# Mutating a nanobody against a bacterial PqqD family protein

Target, the PqqD family protein: MRRFNQGYFQKAGYSTQKRKGMTDPVYKQNKEVIFRQEQEEAILFNPDNSDIVFINSTGCFIWDLCNGKNSQKDIIDTMLNEFDTTKDKAEEDLSKFLSDLESRKFVEKVQ

Starting binder, a 113-residue nanobody (VHH): DVQLQASGGGSVQAGGSLRLSCVASQNLSLFFALGWYRQVPGSQRERVALILDDYTKYAGSVEGRFTISRDNAKNSIYLQMNNLKPEDSAVYYCRAQNRNNYWGQGTQVTVSS

Predicted complex (target, then binder):
Amino acid sequence: MRRFNQGYFQKAGYSTQKRKGMTDPVYKQNKEVIFRQEQEEAILFNPDNSDIVFINSTGCFIWDLCNGKNSQKDIIDTMLNEFDTTKDKAEEDLSKFLSDLESRKFVEKVQ
Amino acid sequence: DVQLQASGGGSVQAGGSLRLSCVASQNLSLFFALGWYRQVPGSQRERVALILDDYTKYAGSVEGRFTISRDNAKNSIYLQMNNLKPEDSAVYYCRAQNRNNYWGQGTQVTVSS
């Protein structure tokens, strides 16, 4: 059982605000985003807006699941199998993480 | 503590060339992304060129005329500017990014017609 790191950015707490939405959207990585693995963390760079985020190993795990096929529910189920966390905590943290990535154009919703 | 020292600016006639240099006080491998920006008075800084490993990206207005490069052994970032135009006149700033953003002090480029 992997240790669950709260937050998925290296500056944790940034996305602690609000769970929202009652939909279960599917997200897909923006194919223009550059991903670089740096040991236990990674960097996402959006060349269109010069935005850079640093994500930890848990964030990398979630990033890999943003393939246009997994709903948030599917990702949460996978997280509960792989990490020592609760459903409520996983839901809250995941929702904030994906919303932040979408607003910064690292991922996009698939209809 | 990271310091960036930009140099190579100056005055040149339209059609001329300049090469800007930016020396970092630390190994360039400490940074994820390196770039050059420019600013005219009264405007926001705009990105001119970006380099990340082998990936480069240029502003449309300078593509084909400007080339960003790096020399890790010299901790240096360069901007080769060819076929300069009066609208390229600005203060040019180098930028290095990791978790923090570091900026050079700027170097003035003036292109006369």

The site lay mostly on the target's strands, where hydrophobic Ile34, Ile43, Phe45, Ile52 and Phe54 were accompanied by charged Arg36, Glu38 and Glu41, with Pro47 and Asp48 in a loop. Numbering is sequential along each chain, with no antibody scheme applied.

All structures and binding outcomes here were predicted by computer, and none was measured. Each trial mutated the running best, initially the starting nanobody.

## Trial 1: L50R

L50R was flagged as probably far looser than the running best. The binder's CDR2 Leu50 had rested against target Phe45, and the variant could not be placed reliably. A long, charged side chain presumably suited that nonpolar contact poorly.

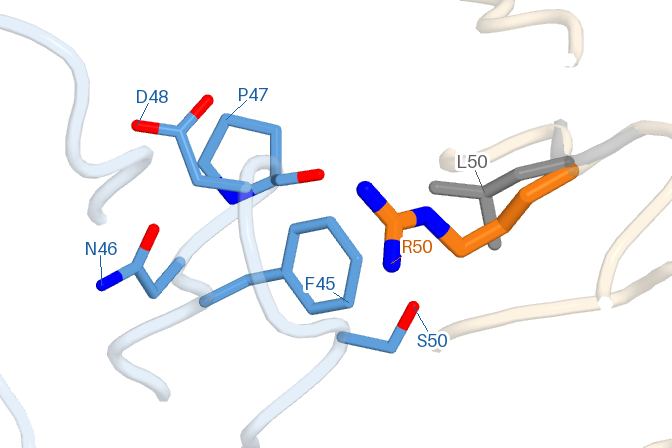
L50R laid onto the earlier design's pose near target Phe45 and Pro47, with the old side chain gray, the new one orange and target residues blue. Throughout, dashed lines are the polar contacts of just the one model drawn; the description keeps to bonds found in a majority of the models.

## Trial 2: L52F/D53N

With L52F/D53N, the binder was predicted to bind less strongly. In CDR2, Leu52 had sat against target Ile34 and Phe45, while Asp53 formed a salt bridge with target Arg36. No trustworthy complex emerged, and either added bulk or lost charge could have been responsible.

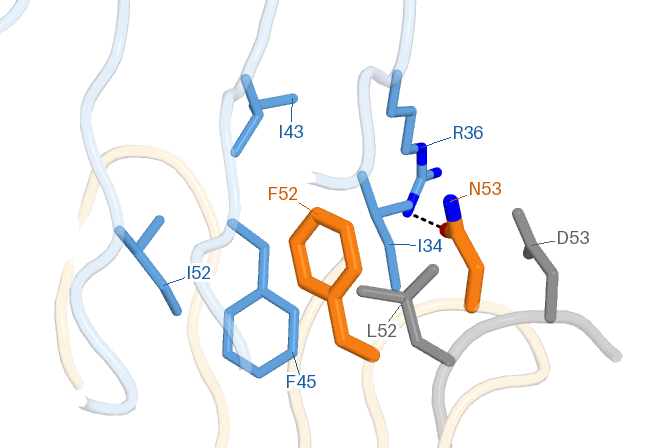
L52F/D53N with target Ile34, Arg36 and Phe45.

## Trial 3: F32Y/L50E

The F32Y/L50E variant looked like a much worse binder in the model, and its placement was uncertain. The binder's CDR1 Phe32 had contacted target Ile43 and Ile52, and Leu50 had covered target Phe45. Both mutations brought polar groups to greasy contacts, a plausible cost that could not be divided between them.

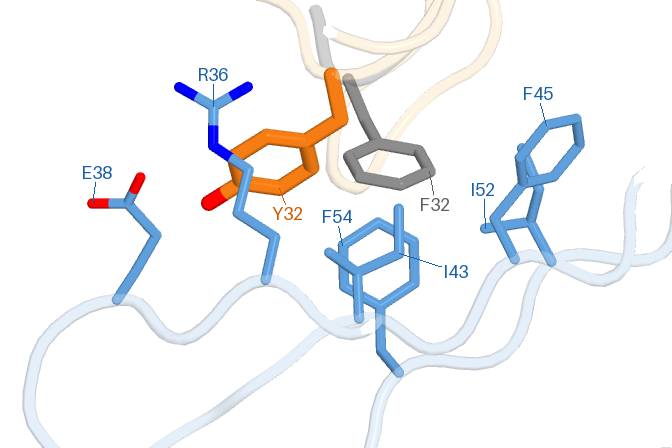
F32Y with target Ile43, Phe45 and Ile52.

## Trial 4: D53N

D53N alone came out as probably far looser, with no dependable binding geometry. Asparagine is about the size of aspartate but neutral, so binder position 53 likely needed its charge to pair with target Arg36. This mutation could have accounted for the loss in trial 2 by itself.

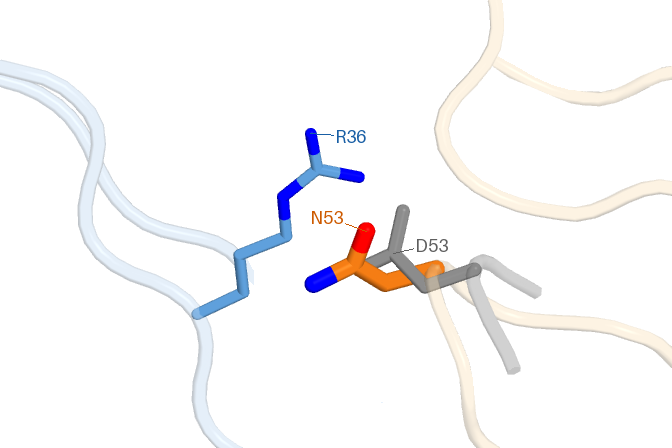
D53N with target Arg36.

## Trial 5: Y55W

Given Y55W, the nanobody was expected to bind less strongly. Its CDR2 Tyr55 had lain against target Ile34 and Pro47. The larger indole may not have fitted there, though the modelled complex was too uncertain to tell.

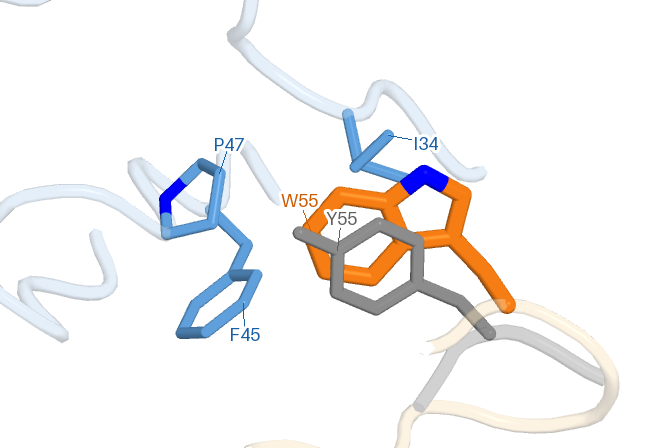
Y55W with target Ile34, Phe45 and Pro47.

## Trial 6: F32Y/K57L

F32Y/K57L looked much worse in the prediction and gave no convincing pose. It added a hydroxyl to binder Phe32, beside target Ile43 and Ile52, and removed the charge of CDR2 Lys57, which had leaned on target Pro47. Both variants containing F32Y fared badly, but neither isolated it.

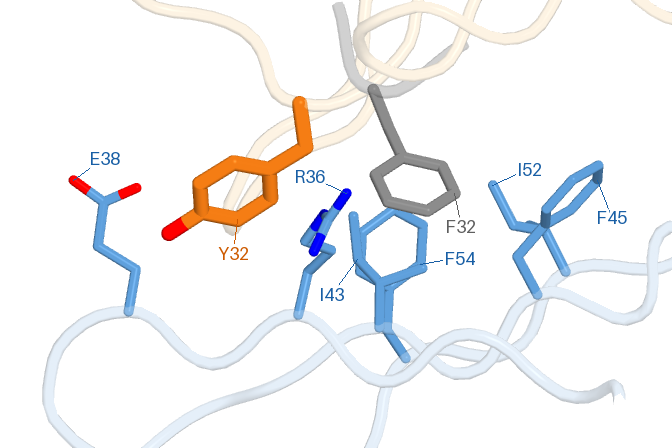
F32Y with target Arg36, Ile43 and Ile52.

## Trial 7: L50A/R99K

L50A/R99K was flagged as probably far looser, and its docking was unresolved. Alanine removed most of the binder side chain that had met target Phe45. Lysine kept the charge of CDR3 Arg99, but not the flat guanidinium of a residue that had paired with target Glu41 and contacted Phe54. Either loss might have mattered.

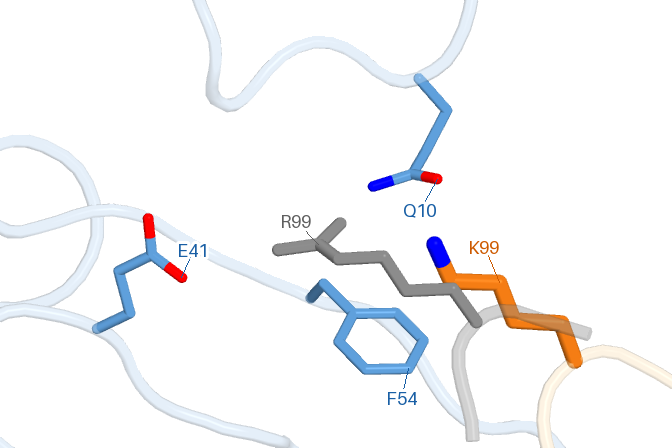
R99K with target Glu41 and Phe54.

## Trial 8: L30R/L34M

With L30R/L34M, the binder was predicted to bind more strongly, and this became the running best. Neither CDR1 position touched the target consistently before or after, so the contacts did not explain the gain or show which mutation supplied it.

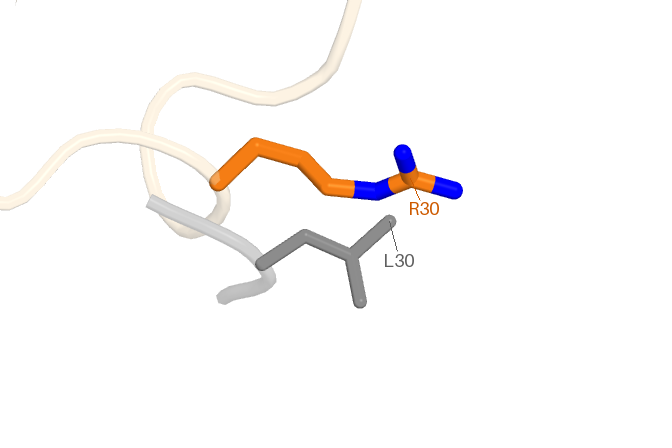
L30R, with no target residue near enough to draw.

## Trial 9: N98L/R99M

The N98L/R99M variant looked like a much worse binder computationally, with no reliable pose. In CDR3, Asn98 had only grazed target Ile52 and Phe54, whereas Arg99 had contacted Phe54 and formed a salt bridge with target Glu41. Methionine could not make that bridge, but Leu98 may also have contributed.

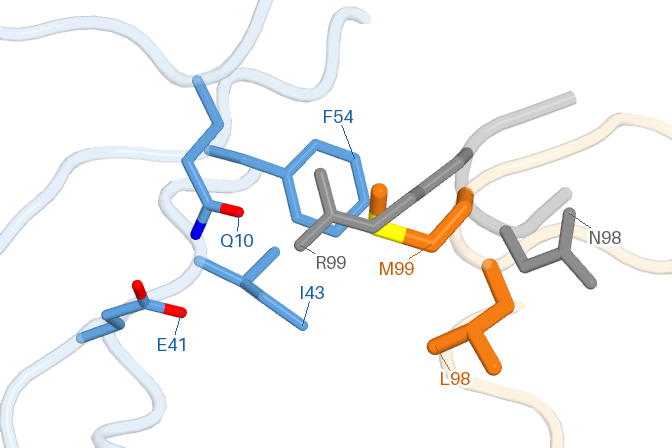
N98L/R99M with target Glu41, Ile43 and Phe54.

## Trial 10: A33V

A33V was marked as probably looser than the running best. CDR1 Val33 met target Phe45 just as alanine had. The binder's framework Arg47 gained contacts with target Asp48, including a backbone hydrogen bond, and its Gln97 gained one with target Ile52. These additions left the decline unexplained.

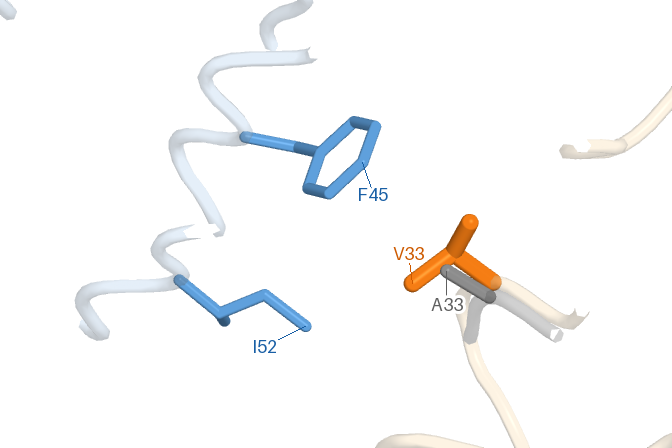
A33V with target Phe45 and Ile52.

## Trial 11: A33R/N98V

Carrying A33R/N98V, the nanobody was expected to bind far less strongly, and it could not be positioned with confidence. Arginine put bulk and charge where binder Ala33 had met target Phe45, a likely mismatch. Valine's effect at binder position 98, near target Ile52 and Phe54, could not be separated out.

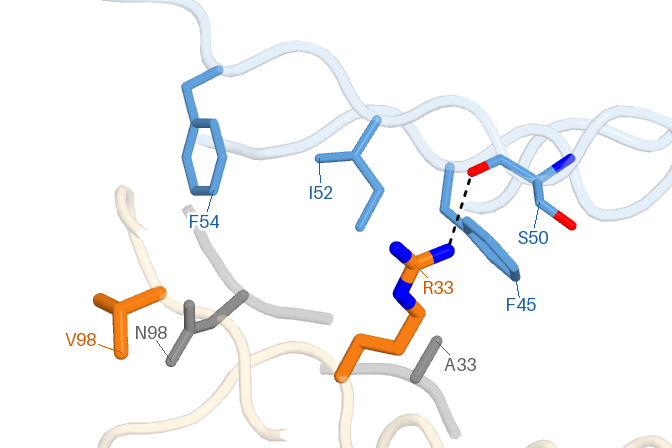
A33R/N98V with target Phe45, Ile52 and Phe54.

## Trial 12: N101D

N101D looked neither better nor worse in the prediction and was not kept. This CDR3 position made no lasting target contact as either residue, so the new charge apparently had no partner.

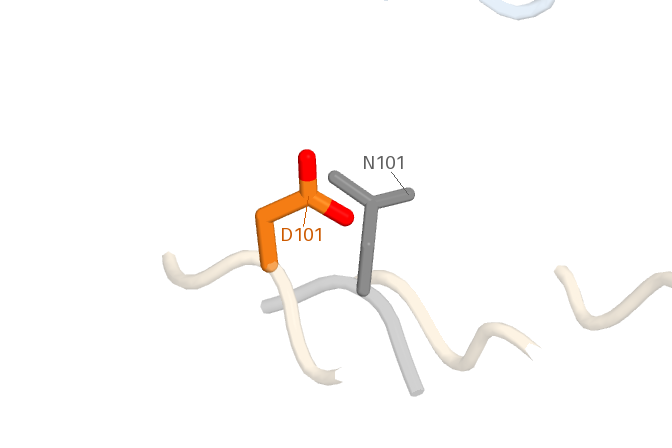
N101D, with no target residue within drawing range.

## Trial 13: A33V/N98Y

A33V/N98Y was flagged as probably tighter and became the running best. Binder Val33 reached target Ile52 as well as Phe45, and Tyr98 lay against target Phe54, which asparagine had only brushed. Since A33V alone had scored worse, tyrosine made the difference between those two variants, although it was never tried without valine.

The pose also shifted. Binder Phe32 lost target Arg36, Ile43 and Phe45, while its neighbour Phe31 picked up Arg36. Binder Arg30 formed a salt bridge with target Glu38 but also approached the like-charged Arg36.

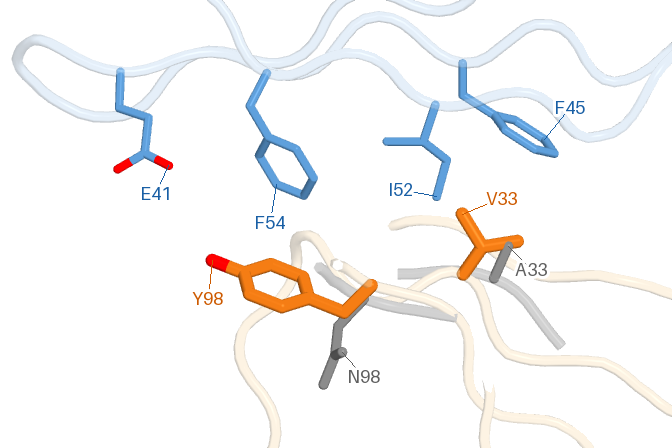
A33V/N98Y with target Phe45, Ile52 and Phe54.

## Trial 14: R30H/Y98V

With R30H/Y98V, the binder was predicted to bind far less strongly. His30 scarcely reached target Glu38, losing arginine's salt bridge and its hydrogen bond to the target's Gln37 backbone. Val98 only skimmed target Phe54. A new salt bridge from binder Lys57 to target Asp48 evidently did not compensate.

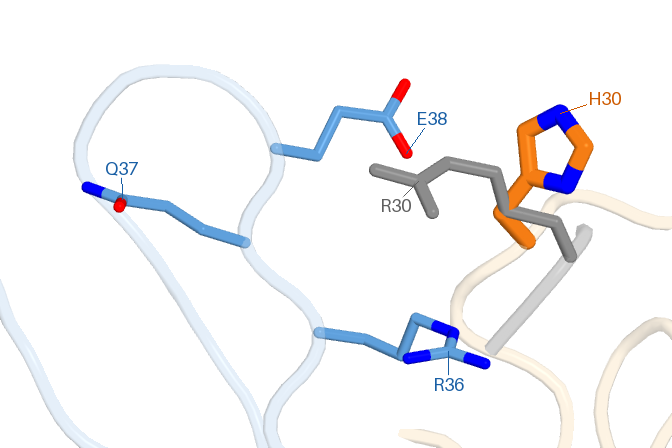
R30H with target Arg36, Gln37 and Glu38.

## Trial 15: F31L

F31L looked like a better binder in the model and became the running best. CDR1 Leu31 kept phenylalanine's contacts with target Arg36, Gln37, Glu38, Glu41 and Ile43, dropping only Ala42. Elsewhere, binder Arg30 settled against target Glu38, Leu52 reached target Arg36, and Tyr98 hydrogen-bonded to target Glu41. The smaller side chain may have let these residues seat more closely.

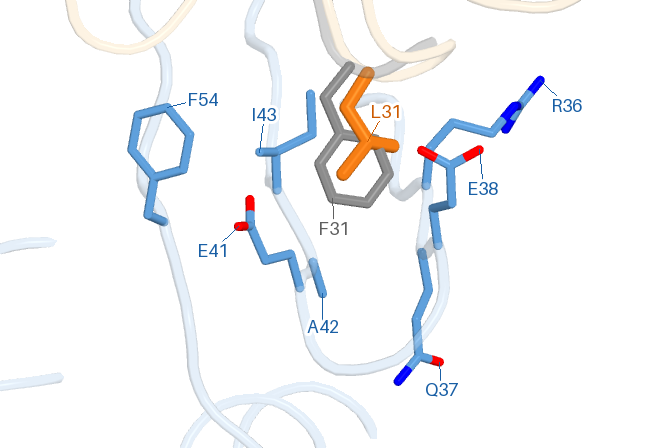
F31L with target Arg36, Glu38, Glu41 and Ile43.

## Trial 16: D53E

D53E came out as probably indistinguishable from the running best and was not adopted. Binder Glu53 preserved both the packing and the salt bridge with target Arg36. Together with D53N on the earlier background, this suggested that charge mattered more than length.

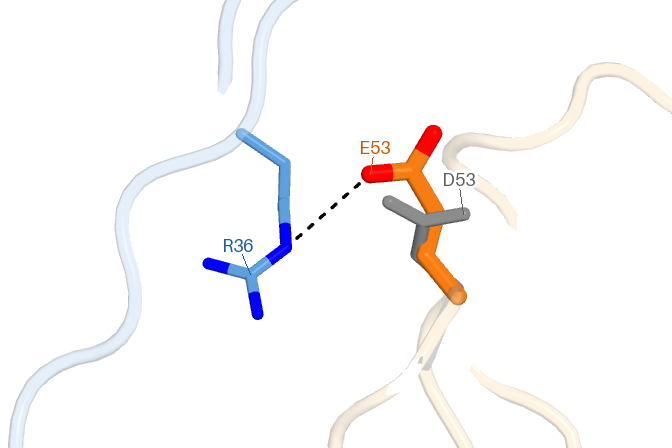
D53E with target Arg36.

## Trial 17: R30L/Y98G

Given R30L/Y98G, the nanobody was expected to bind far less strongly. Leu30 lost the salt bridge and packing with target Glu38. Gly98 had no ring to cover target Phe54 and no hydroxyl for Glu41. As in trial 14, both positions changed together, so their shares of the loss were unknown.

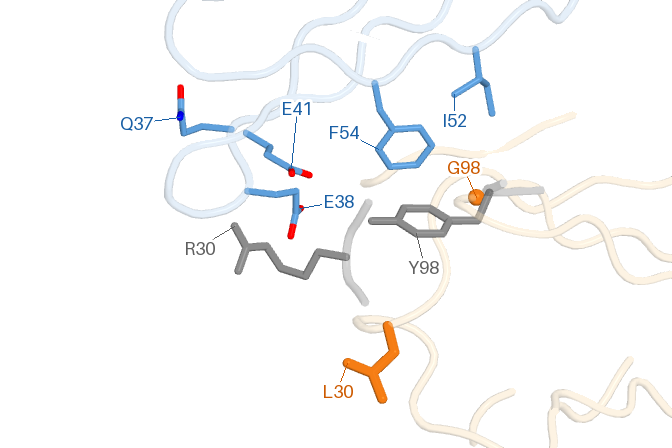
R30L/Y98G with target Glu38, Glu41 and Phe54.

## Trial 18: L50V

L50V looked neither better nor worse in the prediction and was not kept. Binder Val50 still touched target Phe45, and Tyr55 joined it there, perhaps making up for the shorter side chain.

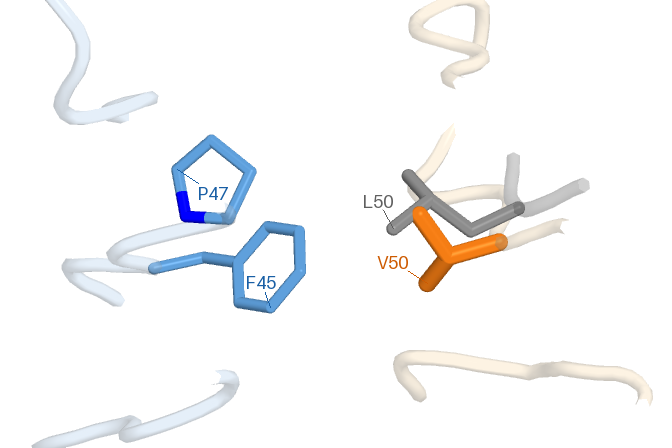
L50V with target Phe45 and Pro47.

## Trial 19: L50V/R99F

L50V/R99F was flagged as probably level with the running best, which stayed unchanged. Binder Val50 and Tyr55 again met target Phe45, Phe99 took over arginine's contact with target Phe54, and Gln97 lost target Ile52. Arg99 no longer paired with target Glu41 in the running best, which may be why its charge was dispensable here.

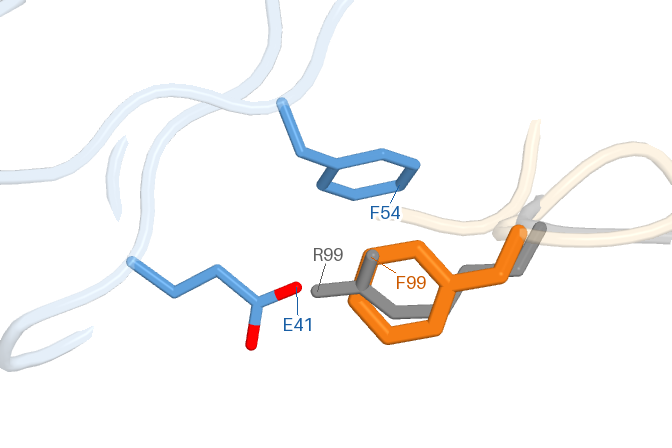
R99F with target Glu41 and Phe54.

## The best design

The overall best came from trial 15 and carried L30R/F31L/A33V/L34M/N98Y. It was predicted to bind far better than the start, with a confidently modelled interface.

Final sequence: DVQLQASGGGSVQAGGSLRLSCVASQNLSRLFVMGWYRQVPGSQRERVALILDDYTKYAGSVEGRFTISRDNAKNSIYLQMNNLKPEDSAVYYCRAQYRNNYWGQGTQVTVSS

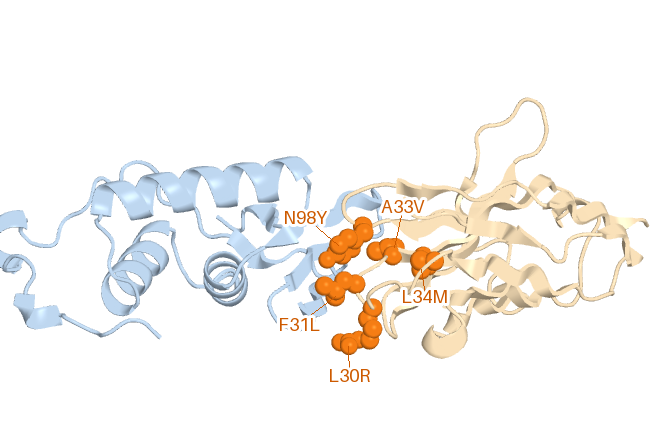
The final complex, with the target pale blue, the binder pale orange and side chains that differ from the start as orange spheres.

## What this target wants from a binder

The predictions favored nonpolar cover for target Ile34, Ile43, Phe45 and Ile52, supplied by binder Leu31, Val33, Leu50 and Leu52. Leucine beat phenylalanine at 31, leucine or valine served at 50, and valine at 33 appeared in an improvement only alongside Tyr98. Tyrosine was preferred to tryptophan at 55, against target Ile34 and Pro47.

Around that patch, the models favored complementary polar groups on the binder: an acid at 53 for target Arg36, arginine at 30 for Glu38, and tyrosine at 98 to cover Phe54 and hydrogen-bond to Glu41. Arginine or phenylalanine at 99 could also meet Phe54. The final interface further paired binder Asp54 with target Arg36, Lys57 with Asp48, and Arg47 with Pro47 and Ser50.

The clearest things to avoid, by these predictions, were arginine at binder position 50 and a neutral amide at 53. Other charges facing target Phe45, and giving up Arg30 and Tyr98 together, also looked costly, though that evidence came only from paired mutations.